# Editing a helical minibinder against a bacterial protein-tyrosine-phosphatase

A methionine near the C-terminus of a bacterial protein-tyrosine-phosphatase marked the site studied here. Side chains from helices 1 and 3 of an 81-residue minibinder converged on it, while others extended across a hydrophobic patch to a charged rim.

Target sequence: MIKVLFICHGNICRSTMAEYVMKHLVKQSGIESDFFIDSAGTSNEEHGNPVHRGTQKKLRKEGIPCGNHRARKMCREEYAAFDYIICMERYNIQNIMRIIGNDPEHKVQRLLDYTNRPRDIADPWYTGNFDETFDDVMEGCQAFLSYLMEHLQ

Starting binder: QSKKDKKIDKQINELWTIMQKLYQEIRKSKGNKKKQEALLKEMIKYYKQAKKLAKKSKSKKAKIMLKFIEVFLKFAEKAVQ

Here is the predicted structure of the unmutated complex.
Amino acid sequence: MIKVLFICHGNICRSTMAEYVMKHLVKQSGIESDFFIDSAGTSNEEHGNPVHRGTQKKLRKEGIPCGNHRARKMCREEYAAFDYIICMERYNIQNIMRIIGNDPEHKVQRLLDYTNRPRDIADPWYTGNFDETFDDVMEGCQAFLSYLMEHLQ
Amino acid sequence: QSKKDKKIDKQINELWTIMQKLYQEIRKSKGNKKKQEALLKEMIKYYKQAKKLAKKSKSKKAKIMLKFIEVFLKFAEKAVQ
């Protein structure tokens, strides 16, 4: 089983979008049972809040089911629980390092680091652009799945 | 897994990468339906190549990658509509 944790700041926009995009892709491809996929934040600012309406609307427009995820901050103990801890931006990585101490197993990367154009995913909470965020998340999830298929038995 | 199957897996993964780039170009071409349709036609060409390669392989990985390719093609088709 491959255990994936998506991380952003508030855990209502980017990381939840990545969670549901990834869940949909593995389900539609018949390998859902090989994955455990979740998301969390680097902050408690949105604790207990549902997926942002902008993310919900975008996922619905793309035909991707959105579940009942509630925002939460990642805890230190989750480092051992996941194989991949995938951030949306460099600032998320900096904050995760404060939570986990270090990353000796090299689990922490940005989602778009799996692409040939490594970069941050802009926060649609500030940009208002959920379309751009979705395209970035889809690009990253595609590249991450390509990486997994090449590196797994 | 045979050396033949590993080579086929690599070839399908390369086609998937090309199709990913075409998909992103389709999304960036909103409002230019003629360009979107041309890009989709290219995606379909690469899909057919991947499907032919997958038929030559007993690899579970090749079959899974073909399913991913089919999912992304559906997203591309919807974006062109």

Every structure and binding effect described here was predicted by computation, not measured. A script made each variant by editing the parent sequence, meaning the best design up to that point.

## F68S and F72H

Both edits replaced aromatic residues of helix 3. Binder Phe68 had touched that methionine, Met149, along with target Leu25, Ser29, Ile31 and Leu145, while binder Phe72 had covered target Leu25, Met138 and Gln142. Predicted affinity decreased sharply, and no reliable complex emerged. Smaller, polar side chains probably suited this largely nonpolar surface poorly.

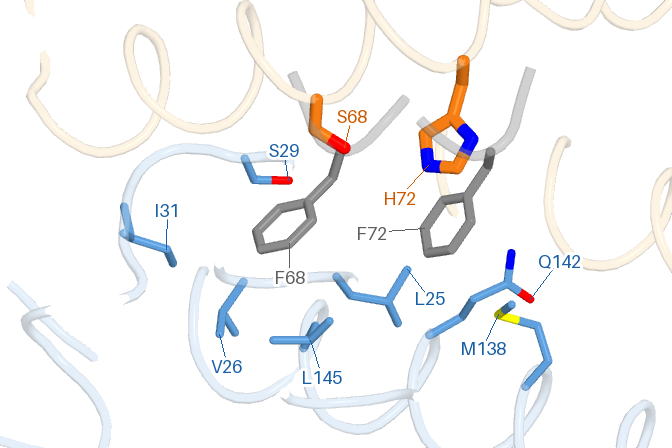
F68S and F72H near target Leu25, Ile31 and Met138, with old side chains gray, new ones orange and target residues blue. Only one of the repeated predictions is pictured each time, with dashes for its possible hydrogen bonds; the text follows the consensus of the predictions, so the two can differ.

## Q20E and F72V

Binder Gln20, on helix 1, shared target Gln142 with binder Phe72. Changing them to glutamate and valine gave a far poorer predicted binder with an uncertain placement. A new negative charge near target Glu139 may have contributed, though neither edit was tested alone.

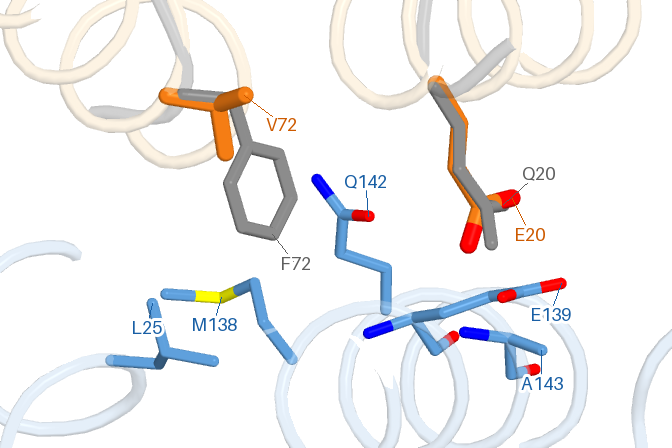
Q20E and F72V beside target Met138, Glu139 and Gln142.

## Q24P and F68Y

Proline replaced binder Gln24, which lay against target Glu139, and binder Phe68 gained a hydroxyl over the hydrophobic patch. The variant was far inferior by the score and could not be positioned reliably. Proline may have disrupted helix 1, and burying a hydroxyl can also be costly.

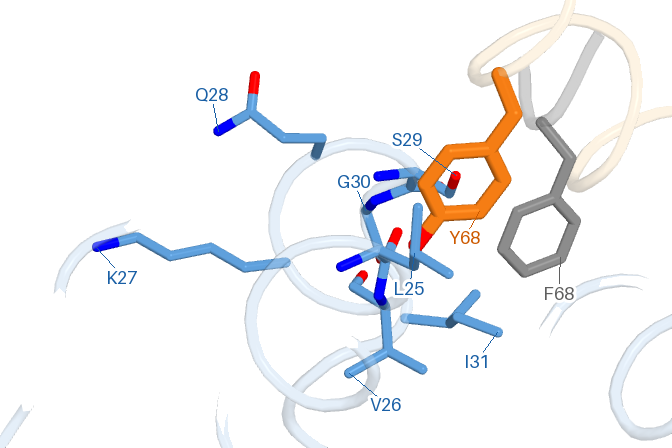
F68Y near target Leu25, Ser29 and Ile31.

## Q20H, K61E and F75L

In the parent sequence, Gln20 touched target Gln142, Lys61 hydrogen-bonded to the backbone of target Met149 and Leu152, and Phe75 met target His24, Ile64 and Met138. Editing all three was predicted to diminish binding greatly. No dependable arrangement remained, perhaps because glutamate could not donate lysine's hydrogen bonds or leucine covered less surface than the ring.

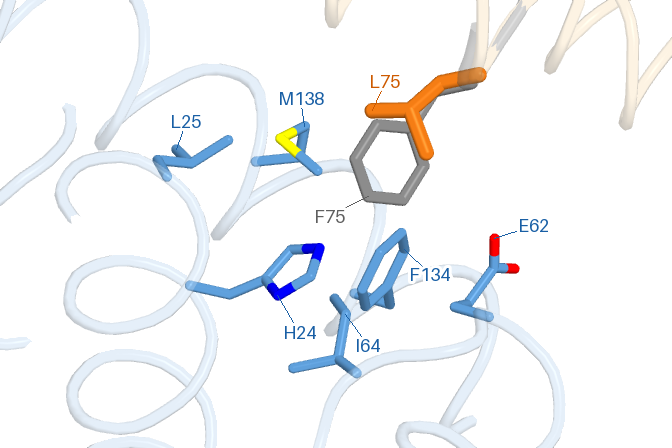
F75L among target His24, Ile64 and Met138.

## Q20F and M65E

Binder Gln20, beside target Gln142, became phenylalanine, and binder Met65, resting on target Met149, became glutamate. A steep decrease in predicted affinity followed, leaving the geometry unresolved. Placing a charge against methionine was one plausible cause, and losing the amide was another.

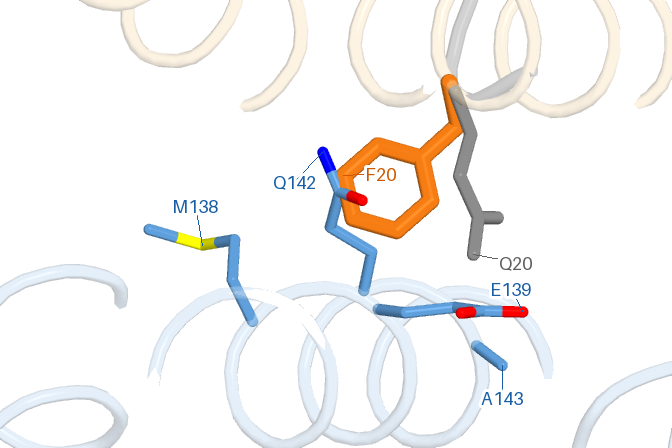
Q20F near target Glu139, Gln142 and Ala143.

## K67R and F68L

These edits changed neighbours on helix 3: Lys67, which touched target Ser29, and Phe68, which spanned the patch from target Leu25 to Met149. The variant was predicted to bind far more tightly and became the parent sequence.

Both new residues lay against target Ser29. Binder Trp16 and Gln20 gained hydrogen bonds to target Ser146, while binder Asn13 lost its own and Trp16 gave up some packing. Leucine touched less than phenylalanine had, so the smaller, still nonpolar residue may have let the helices settle better. Its share could not be separated from arginine's.

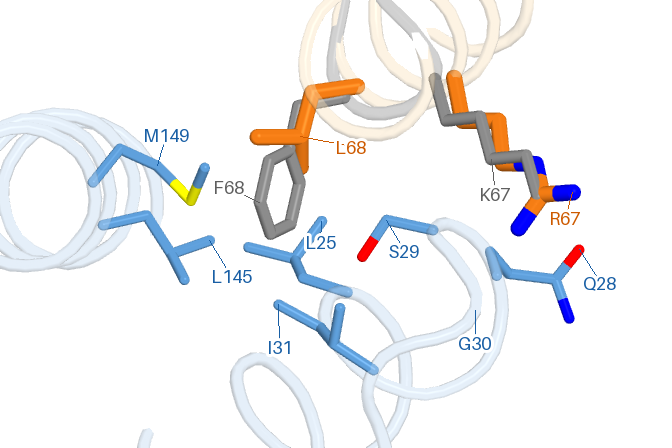
K67R and F68L around target Ser29, Leu145 and Met149.

## Y23D and V71N

Binder Tyr23 on helix 1 had leaned on target Met138, and binder Val71 on helix 3 on target Gln28. With aspartate and asparagine there, the design was a much poorer predicted binder. It found no convincing placement, plausibly because both helices lost nonpolar contact surface.

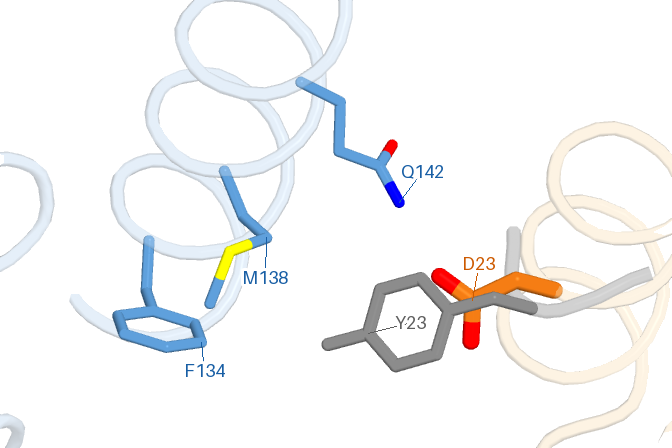
Y23D near target Phe134, Met138 and Gln142.

## K21L and Y23F

Leucine replaced binder Lys21, which had no lasting target contact, and binder Tyr23, on target Met138, lost its hydroxyl. Predicted affinity was about unchanged, and the parent sequence was kept. Phe23 still met Met138, suggesting that the ring supplied this contact. Elsewhere, binder Met65 gained contact with target Met149, and binder Gln20 lost its bond to target Ser146.

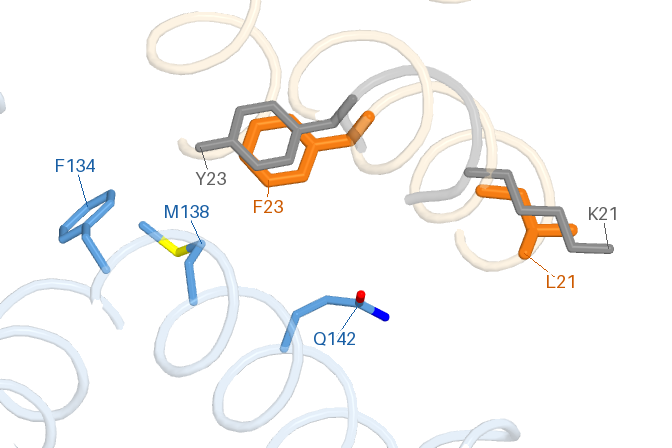
K21L and Y23F with target Phe134, Met138 and Gln142.

## Q1M and Q20L

The binder's terminal Gln1, free of steady target contact, became methionine. Its Gln20, which touched target Gln142 and hydrogen-bonded to Ser146, became leucine. This variant was predicted to bind much more weakly. Met1 stayed uninvolved and Leu20 kept only the Gln142 contact, so a nonpolar group in that polar setting was the likelier cause.

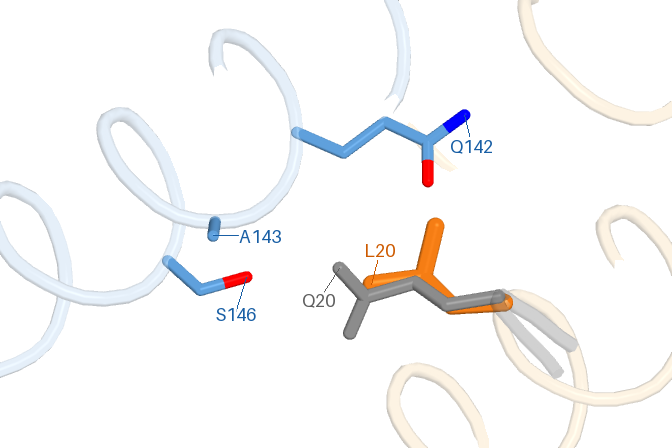
Q20L facing target Gln142, Ala143 and Ser146.

## Y23N and K78S

Both edits shortened binder side chains: Tyr23 over target Met138, and Lys78, which grazed target Lys61, Glu62 and Gly63. By the score, the result was far inferior. No trustworthy complex was obtained, consistent with a need for the ring at position 23.

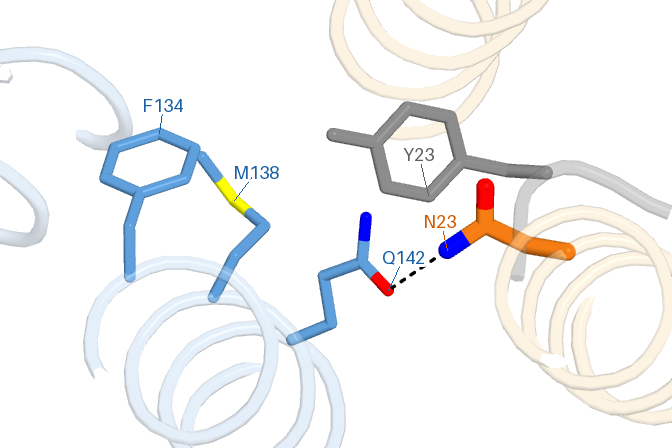
Y23N beside target Phe134, Met138 and Gln142.

## Y23F and R67A

Phenylalanine again replaced binder Tyr23 at target Met138, now with alanine replacing binder Arg67 at target Ser29. Predicted affinity decreased greatly. Both contacts persisted, although binder Lys61 no longer rested on target Met149. Since Y23F had been tolerated earlier, suspicion fell on R67A, but the contacts did not explain so large a loss.

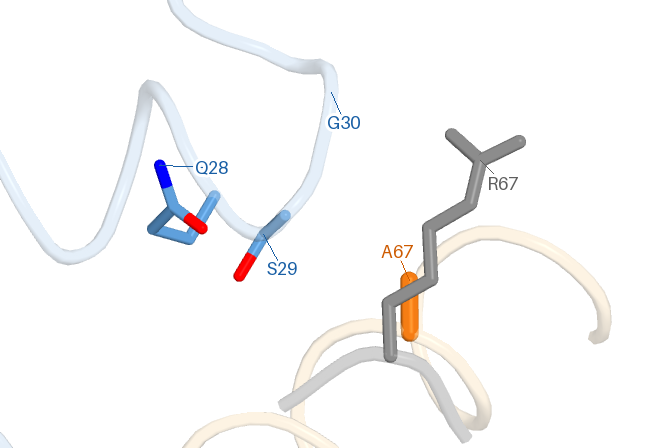
R67A near target Gln28, Ser29 and Gly30.

## Q20N and V71L

Binder Gln20, bridging target Gln142 and Ser146, was shortened, and binder Val71, on target Gln28, was enlarged. The variant was roughly level by the score and was not carried forward. Asn20 hydrogen-bonded to Gln142 instead of Ser146, and Leu71 also reached target Leu25. A neutral amide at position 20 seemed to matter more than its exact partner.

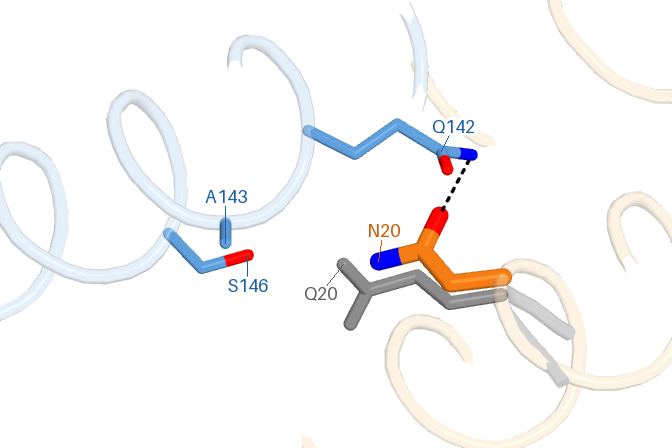
Q20N alongside target Gln142, Ala143 and Ser146.

## E14K, W16M and K60R

Of the binder residues edited here, Trp16 had hydrogen-bonded to target Ser146, whereas Glu14 and Lys60 had no persistent target partner. The combination was predicted to boost binding, and it became the parent sequence.

Arg60 formed a salt bridge with target Asp34, Met16 lay against Ser146, and Lys14 remained unengaged. Binder Asn13 gained hydrogen bonds to Ser146, as did binder Lys61 to the backbone of target Leu152. The new charge pair and a more flexible residue at position 16 may both have helped.

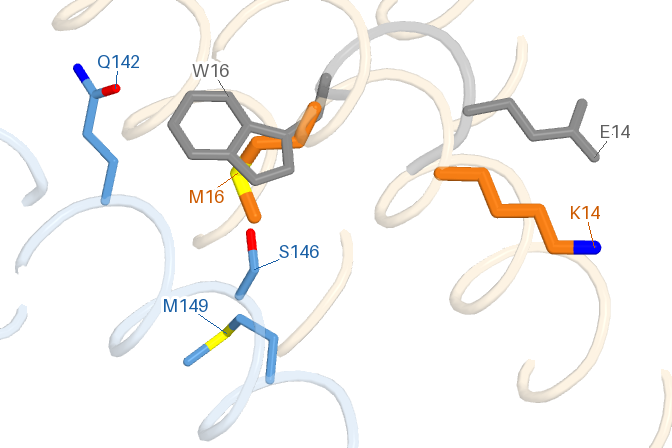
W16M and E14K with target Gln142, Ser146 and Met149.

## Y23F and I64V

These edits trimmed binder Tyr23, on target Met138, and binder Ile64, between target Ile31 and Met149. The outcome was a poorer predicted binder. Val64 kept both partners, but Phe23 only brushed Met138 and Gln142, and binder Asn13 lost a bond to target Ser146. Together the trims may have loosened the fit.

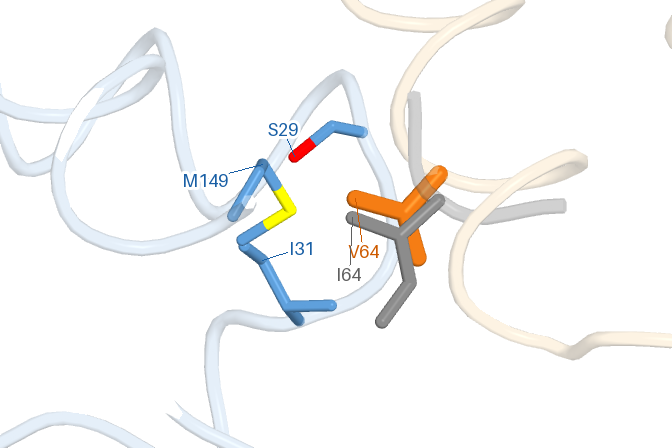
I64V near target Ser29, Ile31 and Met149.

## N13L and F72A

Leucine replaced binder Asn13, hydrogen-bonded to target Ser146, and alanine replaced binder Phe72, by now resting only on target Gln142. Predicted affinity hardly moved, and the parent sequence stood. Leu13 contacted target Ser146 and Glu150, while Ala72 scarcely reached Gln142. Either the lost interactions contributed little, or leucine's packing offset them.

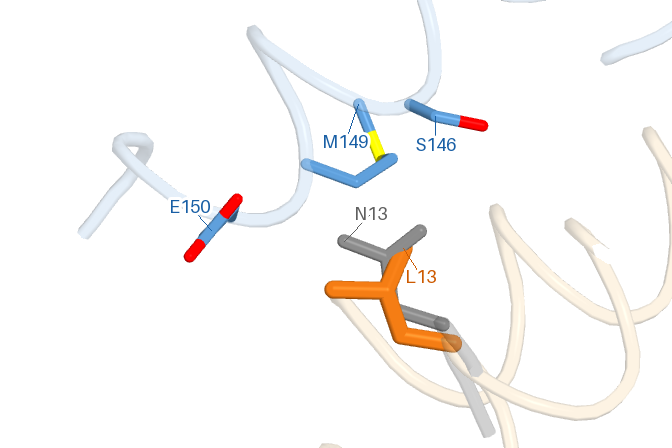
N13L beside target Ser146, Met149 and Glu150.

## I64F and V71D

Binder Ile64, against target Ile31 and Met149, became aromatic, and binder Val71, against target Gln28, became acidic. The pair was predicted to diminish binding severely, and the binder's position became uncertain. Crowding by the ring or partial burial of the charge could have been responsible.

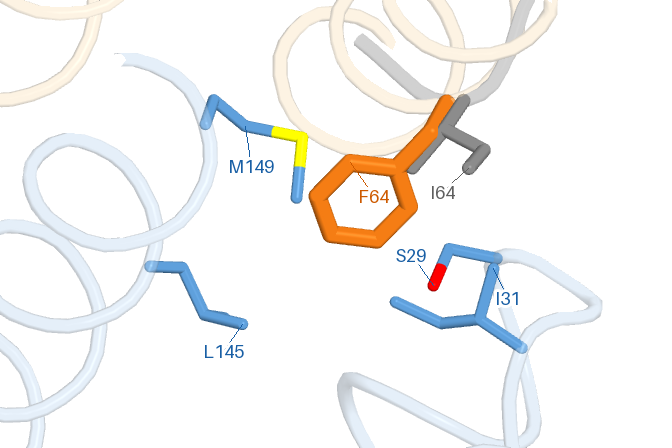
I64F among target Ile31, Leu145 and Met149.

## K10E and Y23W

One edit reversed the charge of binder Lys10, which skimmed target Glu150, and the other enlarged binder Tyr23 at target Met138. The variant was predicted to bind far more weakly. Glu10 held no contact, and Trp23 only grazed Met138 and Gln142. Binder Asn13 lost its bonds to target Ser146, and binder Arg27 its salt bridge to target Glu62, suggesting that bulk or repulsion had shifted helix 1.

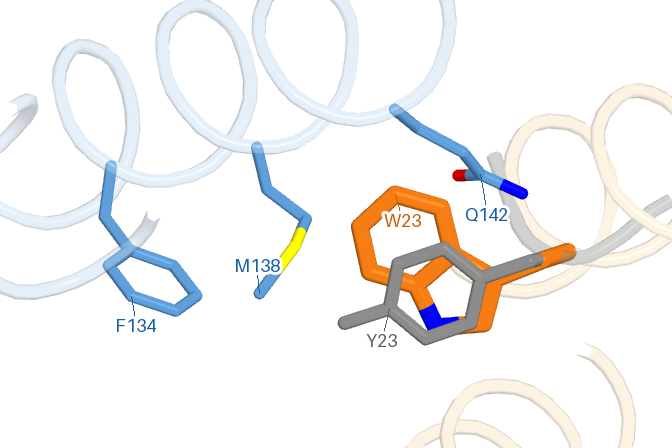
Y23W near target Phe134, Met138 and Gln142.

## R60H and I64T

Histidine replaced binder Arg60, the partner of target Asp34, and threonine replaced binder Ile64 at target Ile31 and Met149. This design was far inferior by the score, with no reliably placed complex. Mostly uncharged histidine probably weakened the salt bridge, while threonine brought a hydroxyl to a nonpolar spot.

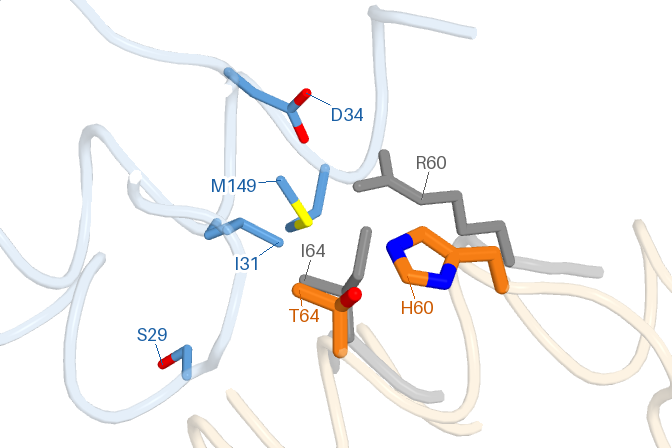
R60H and I64T with target Ile31, Asp34 and Met149.

## The resulting design

The best design carried E14K, W16M, K60R, K67R and F68L. It was a far better predicted binder than the starting design, with a confidently modelled interface.

Final binder: QSKKDKKIDKQINKLMTIMQKLYQEIRKSKGNKKKQEALLKEMIKYYKQAKKLAKKSKSRKAKIMLRLIEVFLKFAEKAVQ

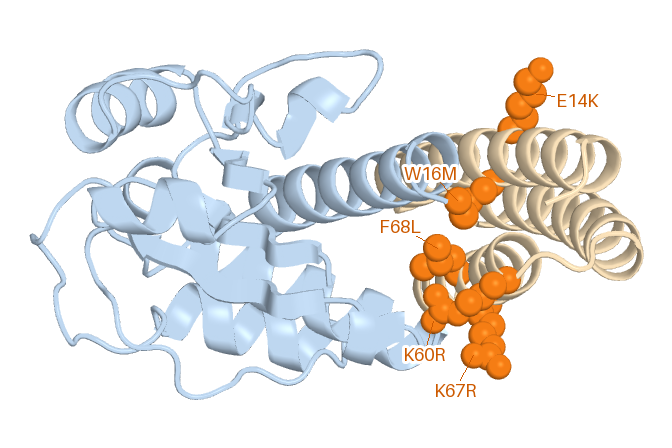
The final complex, with the target pale blue, the binder pale orange and side chains differing from the start as orange spheres.

## What the target asked of a binder

On binder helix 3, the predictions favored medium-sized aliphatic residues: Ile64 against target Ile31 and Met149, and Leu68 against target Ser29 and Leu145. Basic residues flanked them, with Arg60 at target Asp34, Lys61 at the target's C-terminal backbone and Arg67 at target Ser29. Further along, the favored designs kept position 71 nonpolar and retained Phe75, whereas Phe72 appeared replaceable alongside N13L.

On helix 1, they favored a neutral amide at position 20 and tyrosine at 23 over target Met138, with phenylalanine a less dependable substitute. Binder Arg27 paired with target Glu62 and Asp135 but was never varied.

Because edits came in groups, individual preferences remained inferences. The predictions favored avoiding small polar residues or tryptophan at binder position 23, polar residues at 64, 68 and 71, any resizing of Ile64, acidic groups facing target Met149, and proline within helix 1.